# A minibinder against restriction endonuclease subunit S

A phenylalanine stands out on the helical surface of the target, restriction endonuclease subunit S from Actinomycetes, amid leucines and charged side chains. A 66-residue minibinder is modelled against this surface. All structures and effects on binding described here come from computation, not experiment.

Target sequence: MPGYVKWWLLHSRPELEVLATGSTFAAVSTSIVGGLELPVLAPSQQRAIADYLDRETTRIDTLIEEQQRLIEMLRERREAEADELLGAPIVARHTTVKRVLRPLSRPAVPGLGVVTAFRDGVVTLRSNRREDGYTFSNTEHGYQEIRPGDLVFHALDGFAGAVGISDSHGNATPVYHVCEAVAGDHLPYVAQLLRYLGRSGFLATQAPNVRERSVDFRNWSTFGRLPLTLPPVEEQRRIAQHLDEQTVKIDTLIAETERFIELARERRGSLITAAVTGQIDVQEAA

Starting binder sequence: MTEEEKKIIEEKIKYLKENSPNLSDLYFDLLLDFVETNKDIDAEFLIKVLNRLISFDEDLKKEKKK

Backbone model:
């Protein structure tokens, strides 16, 4: 049965990848598949296995798709709540970035790790989040010290969400604006407000070079002129705390959903293996 | 979402919390909190998700009986 052969080939895919030894897919399909051992089963048994697997993998795939859509909904609701609270605050004053933030320019400190500002608003040591092949290089010229509590704005990527409060002590690229509060405003609120201004499209309208692929705020004078509308500081603290609490809840729910998707994918593979190797009776399981 | 839809969702979450082998009590507690605090949720979609989870759990029960 053609359907059974499909499932058996999918079960055999790790062996096919080993046999290919760097060959193109076309080479695998013509020479290597001919060497695989196909179990001898009656046509009725092959049909039963194929029908079972078609049904069960479709059910699992639908479940996974729905869980992925749930994750998308959770991310959208997190942003929508932030947009609602940050887009229409109780206004205490109209001001600009330079009246709220002061740029820091601390020399890099030998021996510290690299702090990275990510598009989701996390600012942390890169080692906490990524284990890539990055090594020390002579391209670290002009790096600056970042301390816990500093507001970090990625001057090229902040419009896409790379703005946050550092949880770490480290060195970072000169591309970041590293800032402290000038007027006693709550830096976590200001970081969230800047991220909102990126999402709303406002930062893109204020960039000196309005090209679709980049929004460049490396010039402090340009960044410092951005208008900000701020509520009273107590309201800033209340909103920032609320958003942090909701973010933790939503991110935890997303992580649990992602773990479940992984388990569902593992079950999918186990069902294929069990059915094609005869470990389960597909007629009883139906 | 309507009050009827919310009740349906809560009942399905409580059923799943008692019966699901693969998702934690924490998952369902957070999902309940999310439903309670976000009135703009697409209830039809969420009911569909919950029904799929119920069906998935029923399939697992059939496998354990073997």
């Amino acid at each position: 049965m053609p359907g059974y052969v499909k499932w058996w080939l999918l079960h055999s895919r790790p062996e096919l990848e080993v046999l290919a030894t760097g060959s193109t897919f076309a080479a695998v399909s013509t020479s290597i598949v001919g060497g695989l051992e196909l179990p001898v089963l009656a046509p009725s048994q092959q049909r039963a296995i194929a029908d079972y697997l078609d049904r069960e993998t479709t059910r699992i795939d639908t479940l996974i798709e729905e869980q992925q859509r749930l994750i998308e909904m959770l991310r959208e609701r997190r942003e929508a709540e932030a947009d609602e609270l940050l887009g229409a605050p109780i206004v205490a004053r109209h001001t600009t970035v330079k009246r709220v933030l002061r740029p820091l320019s601390r020399p890099a400190v030998p021996g510290l790790g690299v702090v990275t500002a990510f598009r989701d608003g996390v600012v942390t040591l890169r080692s906490n989040r990524r284990e890539d092949g990055y090594t020390f290089s002579n391209t670290e010229h002009g790096y600056q010290e970042i301390r816990p509590g500093d507001l970090v704005f990625h001057a090229l990527d902040g419009f896409a969400g790379a703005v946050g409060i550092s949880d770490s002590h480290g060195n970072a690229t000169p591309v970041y604006h590293v800032c402290e509060a000038v007027a006693g405003d709550h830096l976590p609120y200001v970081a969230q407000l800047l991220r909102y201004l990126g999402r709303s499209g406002f930062l893109a309208t204020q960039a000196p070079n309005v090209r679709e692929r980049s929004v460049d705020f490396r010039n402090w004078s340009t960044f410092g002129r951005l208008p900000l509308t701020l509520p009273p500081v107590e309201e800033q603290r209340r909103i920032a705390q609320h958003l942090d609490e909701q973010t933790v809840k939503i991110d935890t729910l997303i992580a649990e959903t992602e773990r479940f998707i992984e388990l569902a994918r593992e079950r999918r593979g186990s069902l294929i293996t069990a059915a094609v190797t005869g470990q389960i009776d597909v007629q009883e399981a139906a | 979402m309507t009050e009827e839809e919310k009740k349906i969702i809560e009942e399905k979450i409580k059923y799943l919390k008692e019966n699901s082998p693969n998702l934690s009590d924490l998952y369902f507690d957070l999902l309940l909190d999310f439903v309670e605090t976000n009135k703009d949720i697409d209830a039809e979609f969420l009911i569909k998700v919950l029904n799929r989870l119920i069906s998935f759990d029923e399939d697992l029960k059939k496998e354990k009986k073997k």

Each variant is made from, and compared with, the working design, meaning the best binder so far. Residues belong to the binder unless assigned to the target.

## The loops flanking helix 2

The L23F variant is predicted to bind worse and is dropped. Leucine and phenylalanine both rest against target F260 from this loop position. F56 gains contact with target A264, but N22 loses target F260 and K66 loses target E284. The larger ring may displace its neighbor without adding much itself.

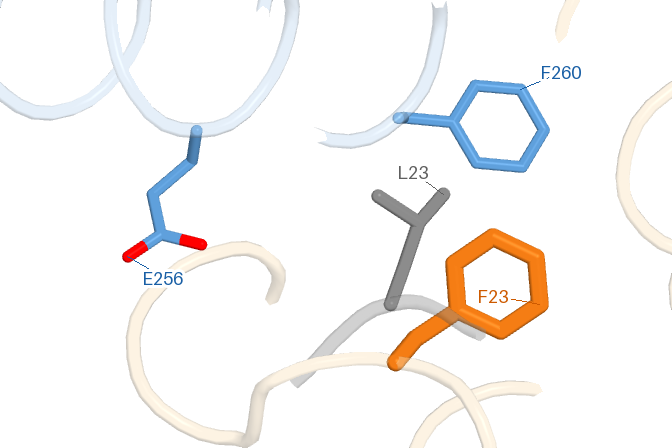
L23F beside target E256 and F260, with the old side chain gray, the new one orange and target residues blue. Here and below, any dashes link polar atoms that lie close in one sampled model; some don't hold up in repeat predictions, and the text doesn't count them.

With D40N, binding is expected to stay level with the working design. In the loop after helix 2, D40 forms a salt bridge with target R77, which the neutral asparagine only grazes. The bridge therefore seems dispensable, although D40 is retained.

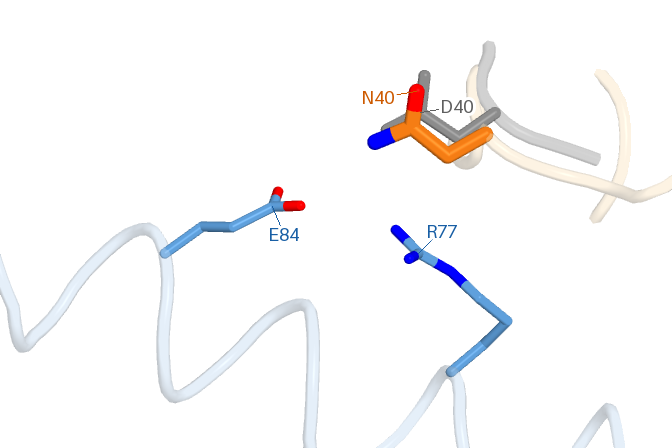
D40N with target R77 and E84.

For D40L, the verdict is a large predicted loss. Leucine cannot replace the salt bridge to target R77, and the variant cannot be placed reliably on the target. Since asparagine also removes the charge and is tolerated, the likelier problem is a hydrophobic side chain in a loop suited to polar ones.

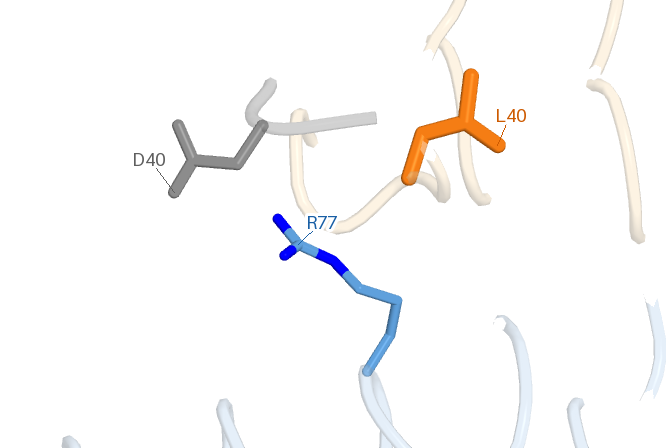
D40L, laid onto the earlier design's pose, with target R77.

## Helix 2, its loops and helix 3

When L23F, T37E, N38H and L53R are combined, predicted binding goes up, and this variant becomes the working design. At the end of helix 2, T37 only brushes target Q246, whereas E37 hydrogen-bonds to it and forms a salt bridge with target K249. In the adjoining loop, H38 turns a marginal contact with target R77 into packing and a hydrogen bond. F23 remains against target F260, as does R53 in helix 3, which gives up leucine's contact with target L63.

Elsewhere, F34 gains target L253 and F56 gains target A264, while N22, S24 and Y27 lose interactions with target F260, E256 and T257, respectively. The new polar contacts plausibly help, but no single mutation can be credited.

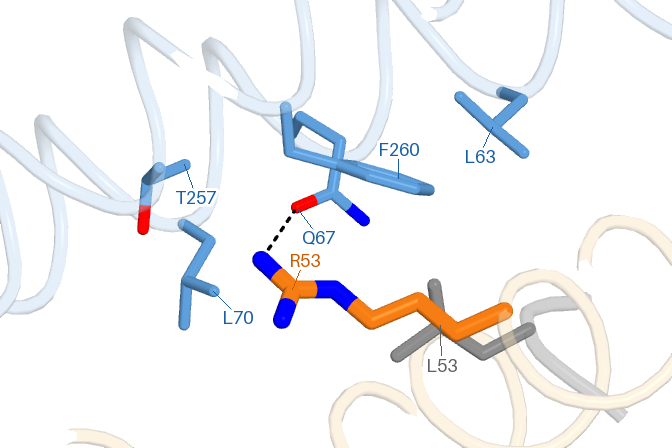
L53R with target L63, Q67, L70, T257 and F260.

## The start of helix 3 and the preceding loop

K48R against the working design is a tie in predicted binding, so lysine stays. K48 lies against target E66 and near the positive charge of target R69. Arginine forms a salt bridge with target E66, and R52 picks up target T62, but the like charge remains close and may offset these additions.

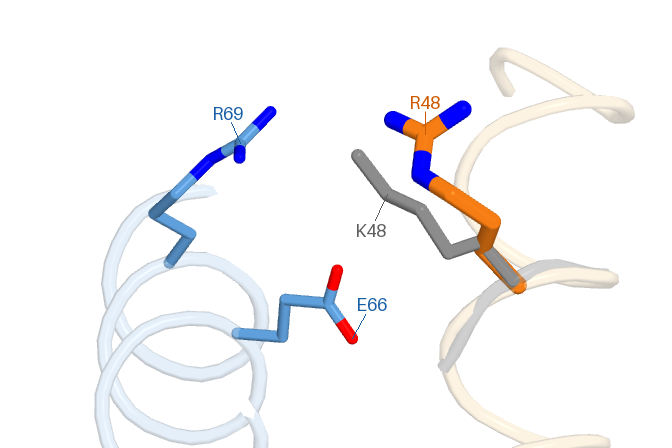
K48R with target E66 and R69.

The F45Q variant is predicted to bind far worse and is discarded. F45, early in helix 3, covers target R69, L70 and M73. Glutamine retains target R69 and M73, while V49 takes over target L70. F34 loses target M73, although Y27 gains a hydrogen bond to target T257. A polar amide is probably a poor match for this largely hydrophobic patch.

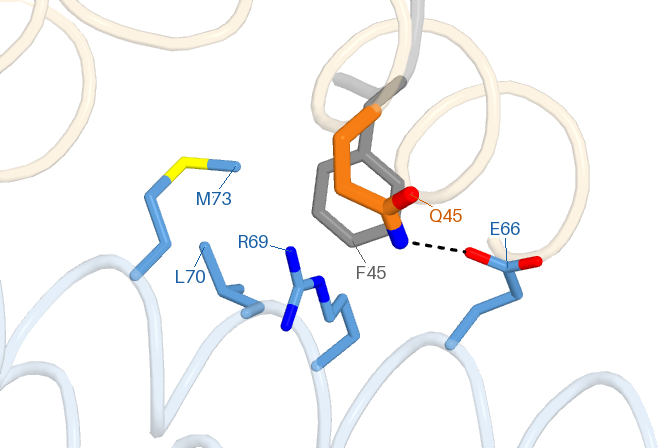
F45Q with target E66, R69, L70 and M73.

Once D42E is introduced, binding is expected to decrease relative to the working design. The loop residue D42 lies just within reach of target R69, whereas glutamate finds no lasting partner, and H38 loses its hydrogen bond to target R77. With the charge unchanged, the extra length may unsettle the loop. D42 is kept.

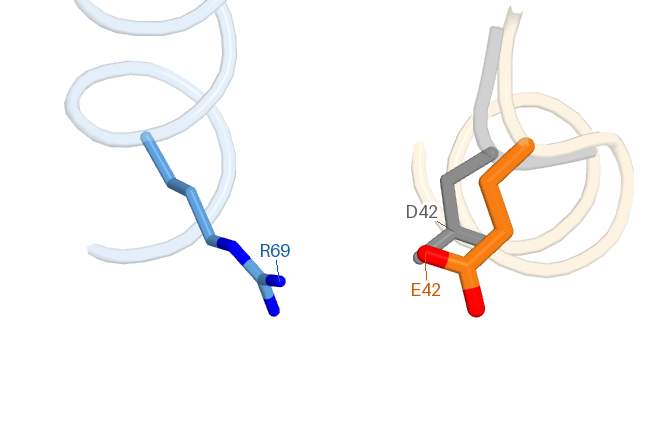
D42E with target R69.

For F45L, the verdict is a predicted gain, and the mutation is carried forward. Leucine holds target R69 and M73 and leaves target L70 to V49, while K48 loses contact with target E66. Glutamine touches the same residues from position 45 with the opposite outcome, which suggests that hydrophobic character matters here. The contacts alone do not explain leucine's advantage over phenylalanine.

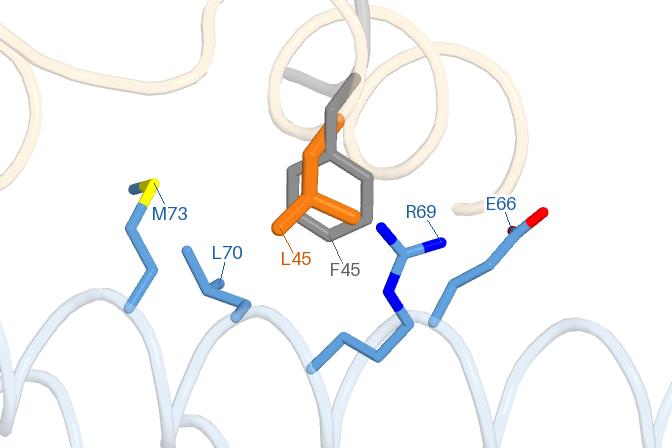
F45L with target E66, R69, L70 and M73.

## The central face of both helices

With L30D, L31F, E37Q and R53F together, predicted binding goes down sharply, and no reliable binding geometry emerges. In the working design, L30 and L31 of helix 2 meet target L253, with L30 also against target K249 and T252. E37 engages target Q246 and K249, and R53 touches target F260 and now hydrogen-bonds to target Q67.

Burying a charge at position 30, crowding the interface with rings or losing polar interactions could each be responsible. The effects cannot be separated, and none of the mutations is kept.

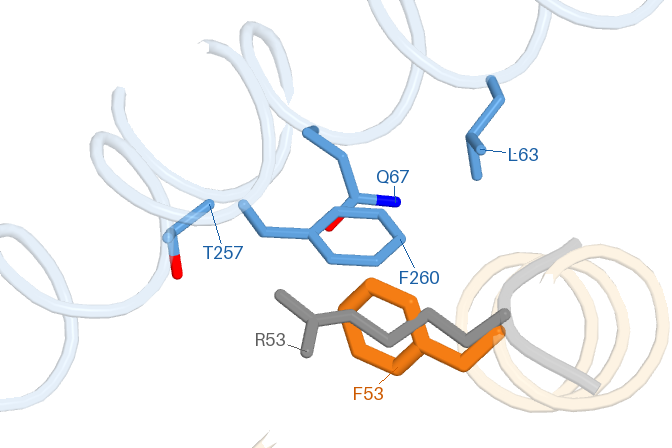
R53F with target L63, Q67, T257 and F260.

R53A against the working design is a predicted tie, and arginine remains. Alanine still touches target F260 but cannot hydrogen-bond to target Q67. Meanwhile, N22 reaches target L263 and S24 regains its hydrogen bond to target E256. Either these contacts compensate, or the long side chain contributes little.

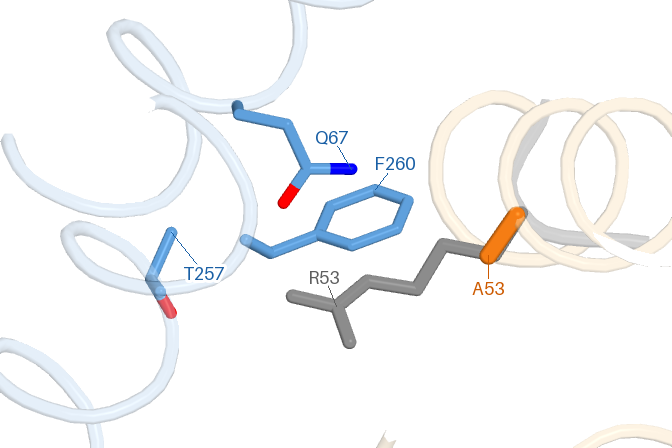
R53A with target Q67, T257 and F260.

The R52K variant brings neither gain nor loss in modelled binding and is not adopted. From helix 3, both side chains lie along target L63 and E66 and form a salt bridge with the latter. A long, positively charged residue of either kind appears sufficient.

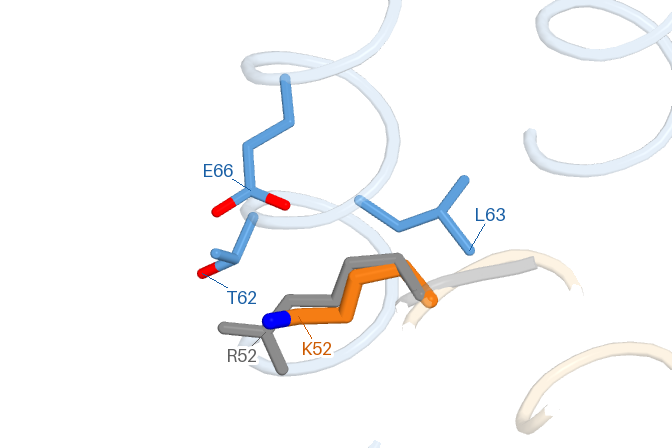
R52K with target T62, L63 and E66.

## The rim of the interface

Once the reversion F23L is made, binding is expected to stay level. Either residue contacts target F260, and F23 is retained. Phenylalanine is unfavorable in the starting design but neutral here, so its effect seems to depend on the surrounding sequence.

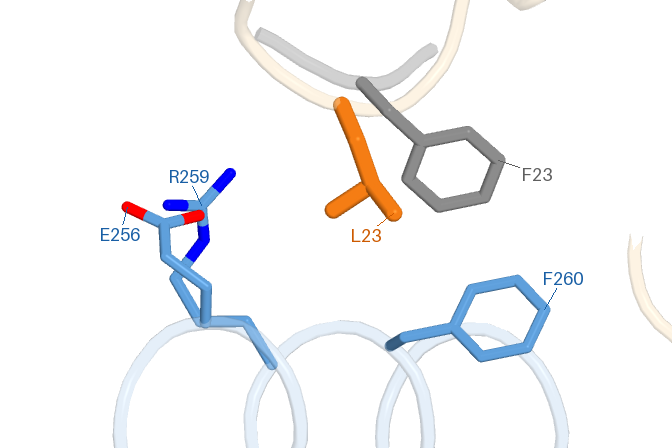
F23L with target E256, R259 and F260.

For E37D, the computed verdict is neutral, and glutamate stays. The shorter aspartate loses both the hydrogen bond to target Q246 and the salt bridge with target K249. These interactions may be worth little because water competes for them at the edge of the site.

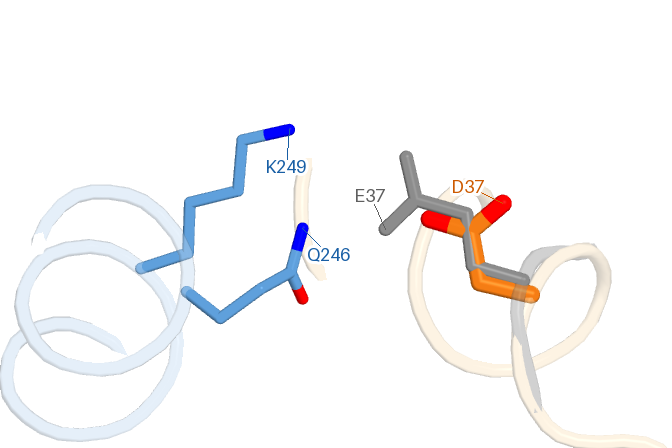
E37D with target Q246 and K249.

With K48R, now in the design carrying L45, predicted binding goes up, and the mutation is kept. Here K48 sits near the like charge of target R69 without touching target E66. Arginine stays near that charge but adds packing and a salt bridge with target E66. R52 gives up its own bridge to that glutamate and reaches target T62, while N22 and R53 settle against target L263 and Q67, respectively.

The same mutation is neutral earlier, when lysine still touches target E66. Arginine may help now because it restores a missing contact.

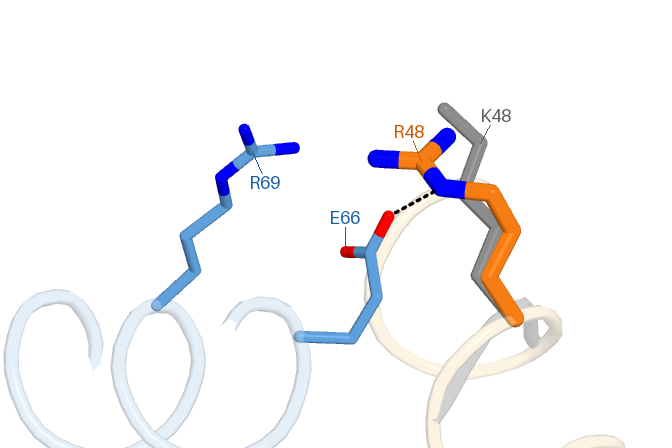
K48R with target E66 and R69.

## The whole interface

The best design carries L23F, T37E, N38H, F45L, K48R and L53R. It is predicted to bind far better than the starting design, and its interface is modelled with confidence.

Final binder sequence: MTEEEKKIIEEKIKYLKENSPNFSDLYFDLLLDFVEEHKDIDAELLIRVLNRRISFDEDLKKEKKK

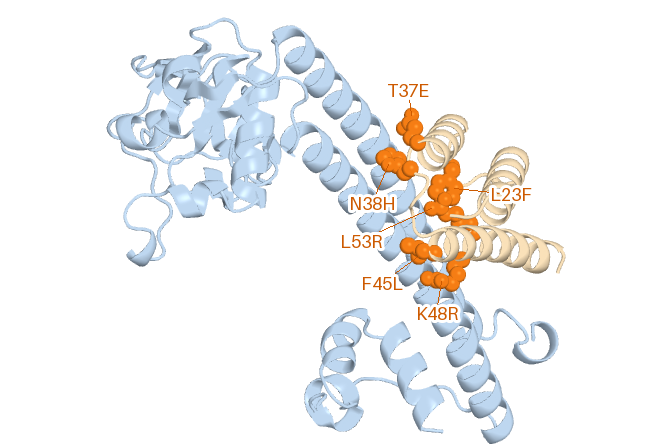
The final complex, with the target pale blue, the binder pale orange and side chains that differ from the start as orange spheres.

The predictions favor a hydrophobic face spread across helices 2 and 3. Y27, L30 and L31 cover target L253, while F34, I41 and L45 gather around target M73. V49 meets target L70, and F56 spans target L63, F260, A264 and R267. Of these positions, only 45 is varied alone, and it favors leucine over phenylalanine, with glutamine far behind.

Around this face, the models prefer arginine at 48 when L45 is present, aspartate over glutamate at 42, and aspartate or asparagine at 40. H38 hydrogen-bonds to target R77, but its separate contribution is untested. Other positions are permissive in the later designs: leucine or phenylalanine at 23, either acid at 37, arginine or lysine at 52, and arginine or alanine at 53. The predictions argue most strongly against leucine at 40, a polar amide at 45, and the combination of L30D, L31F, E37Q and R53F.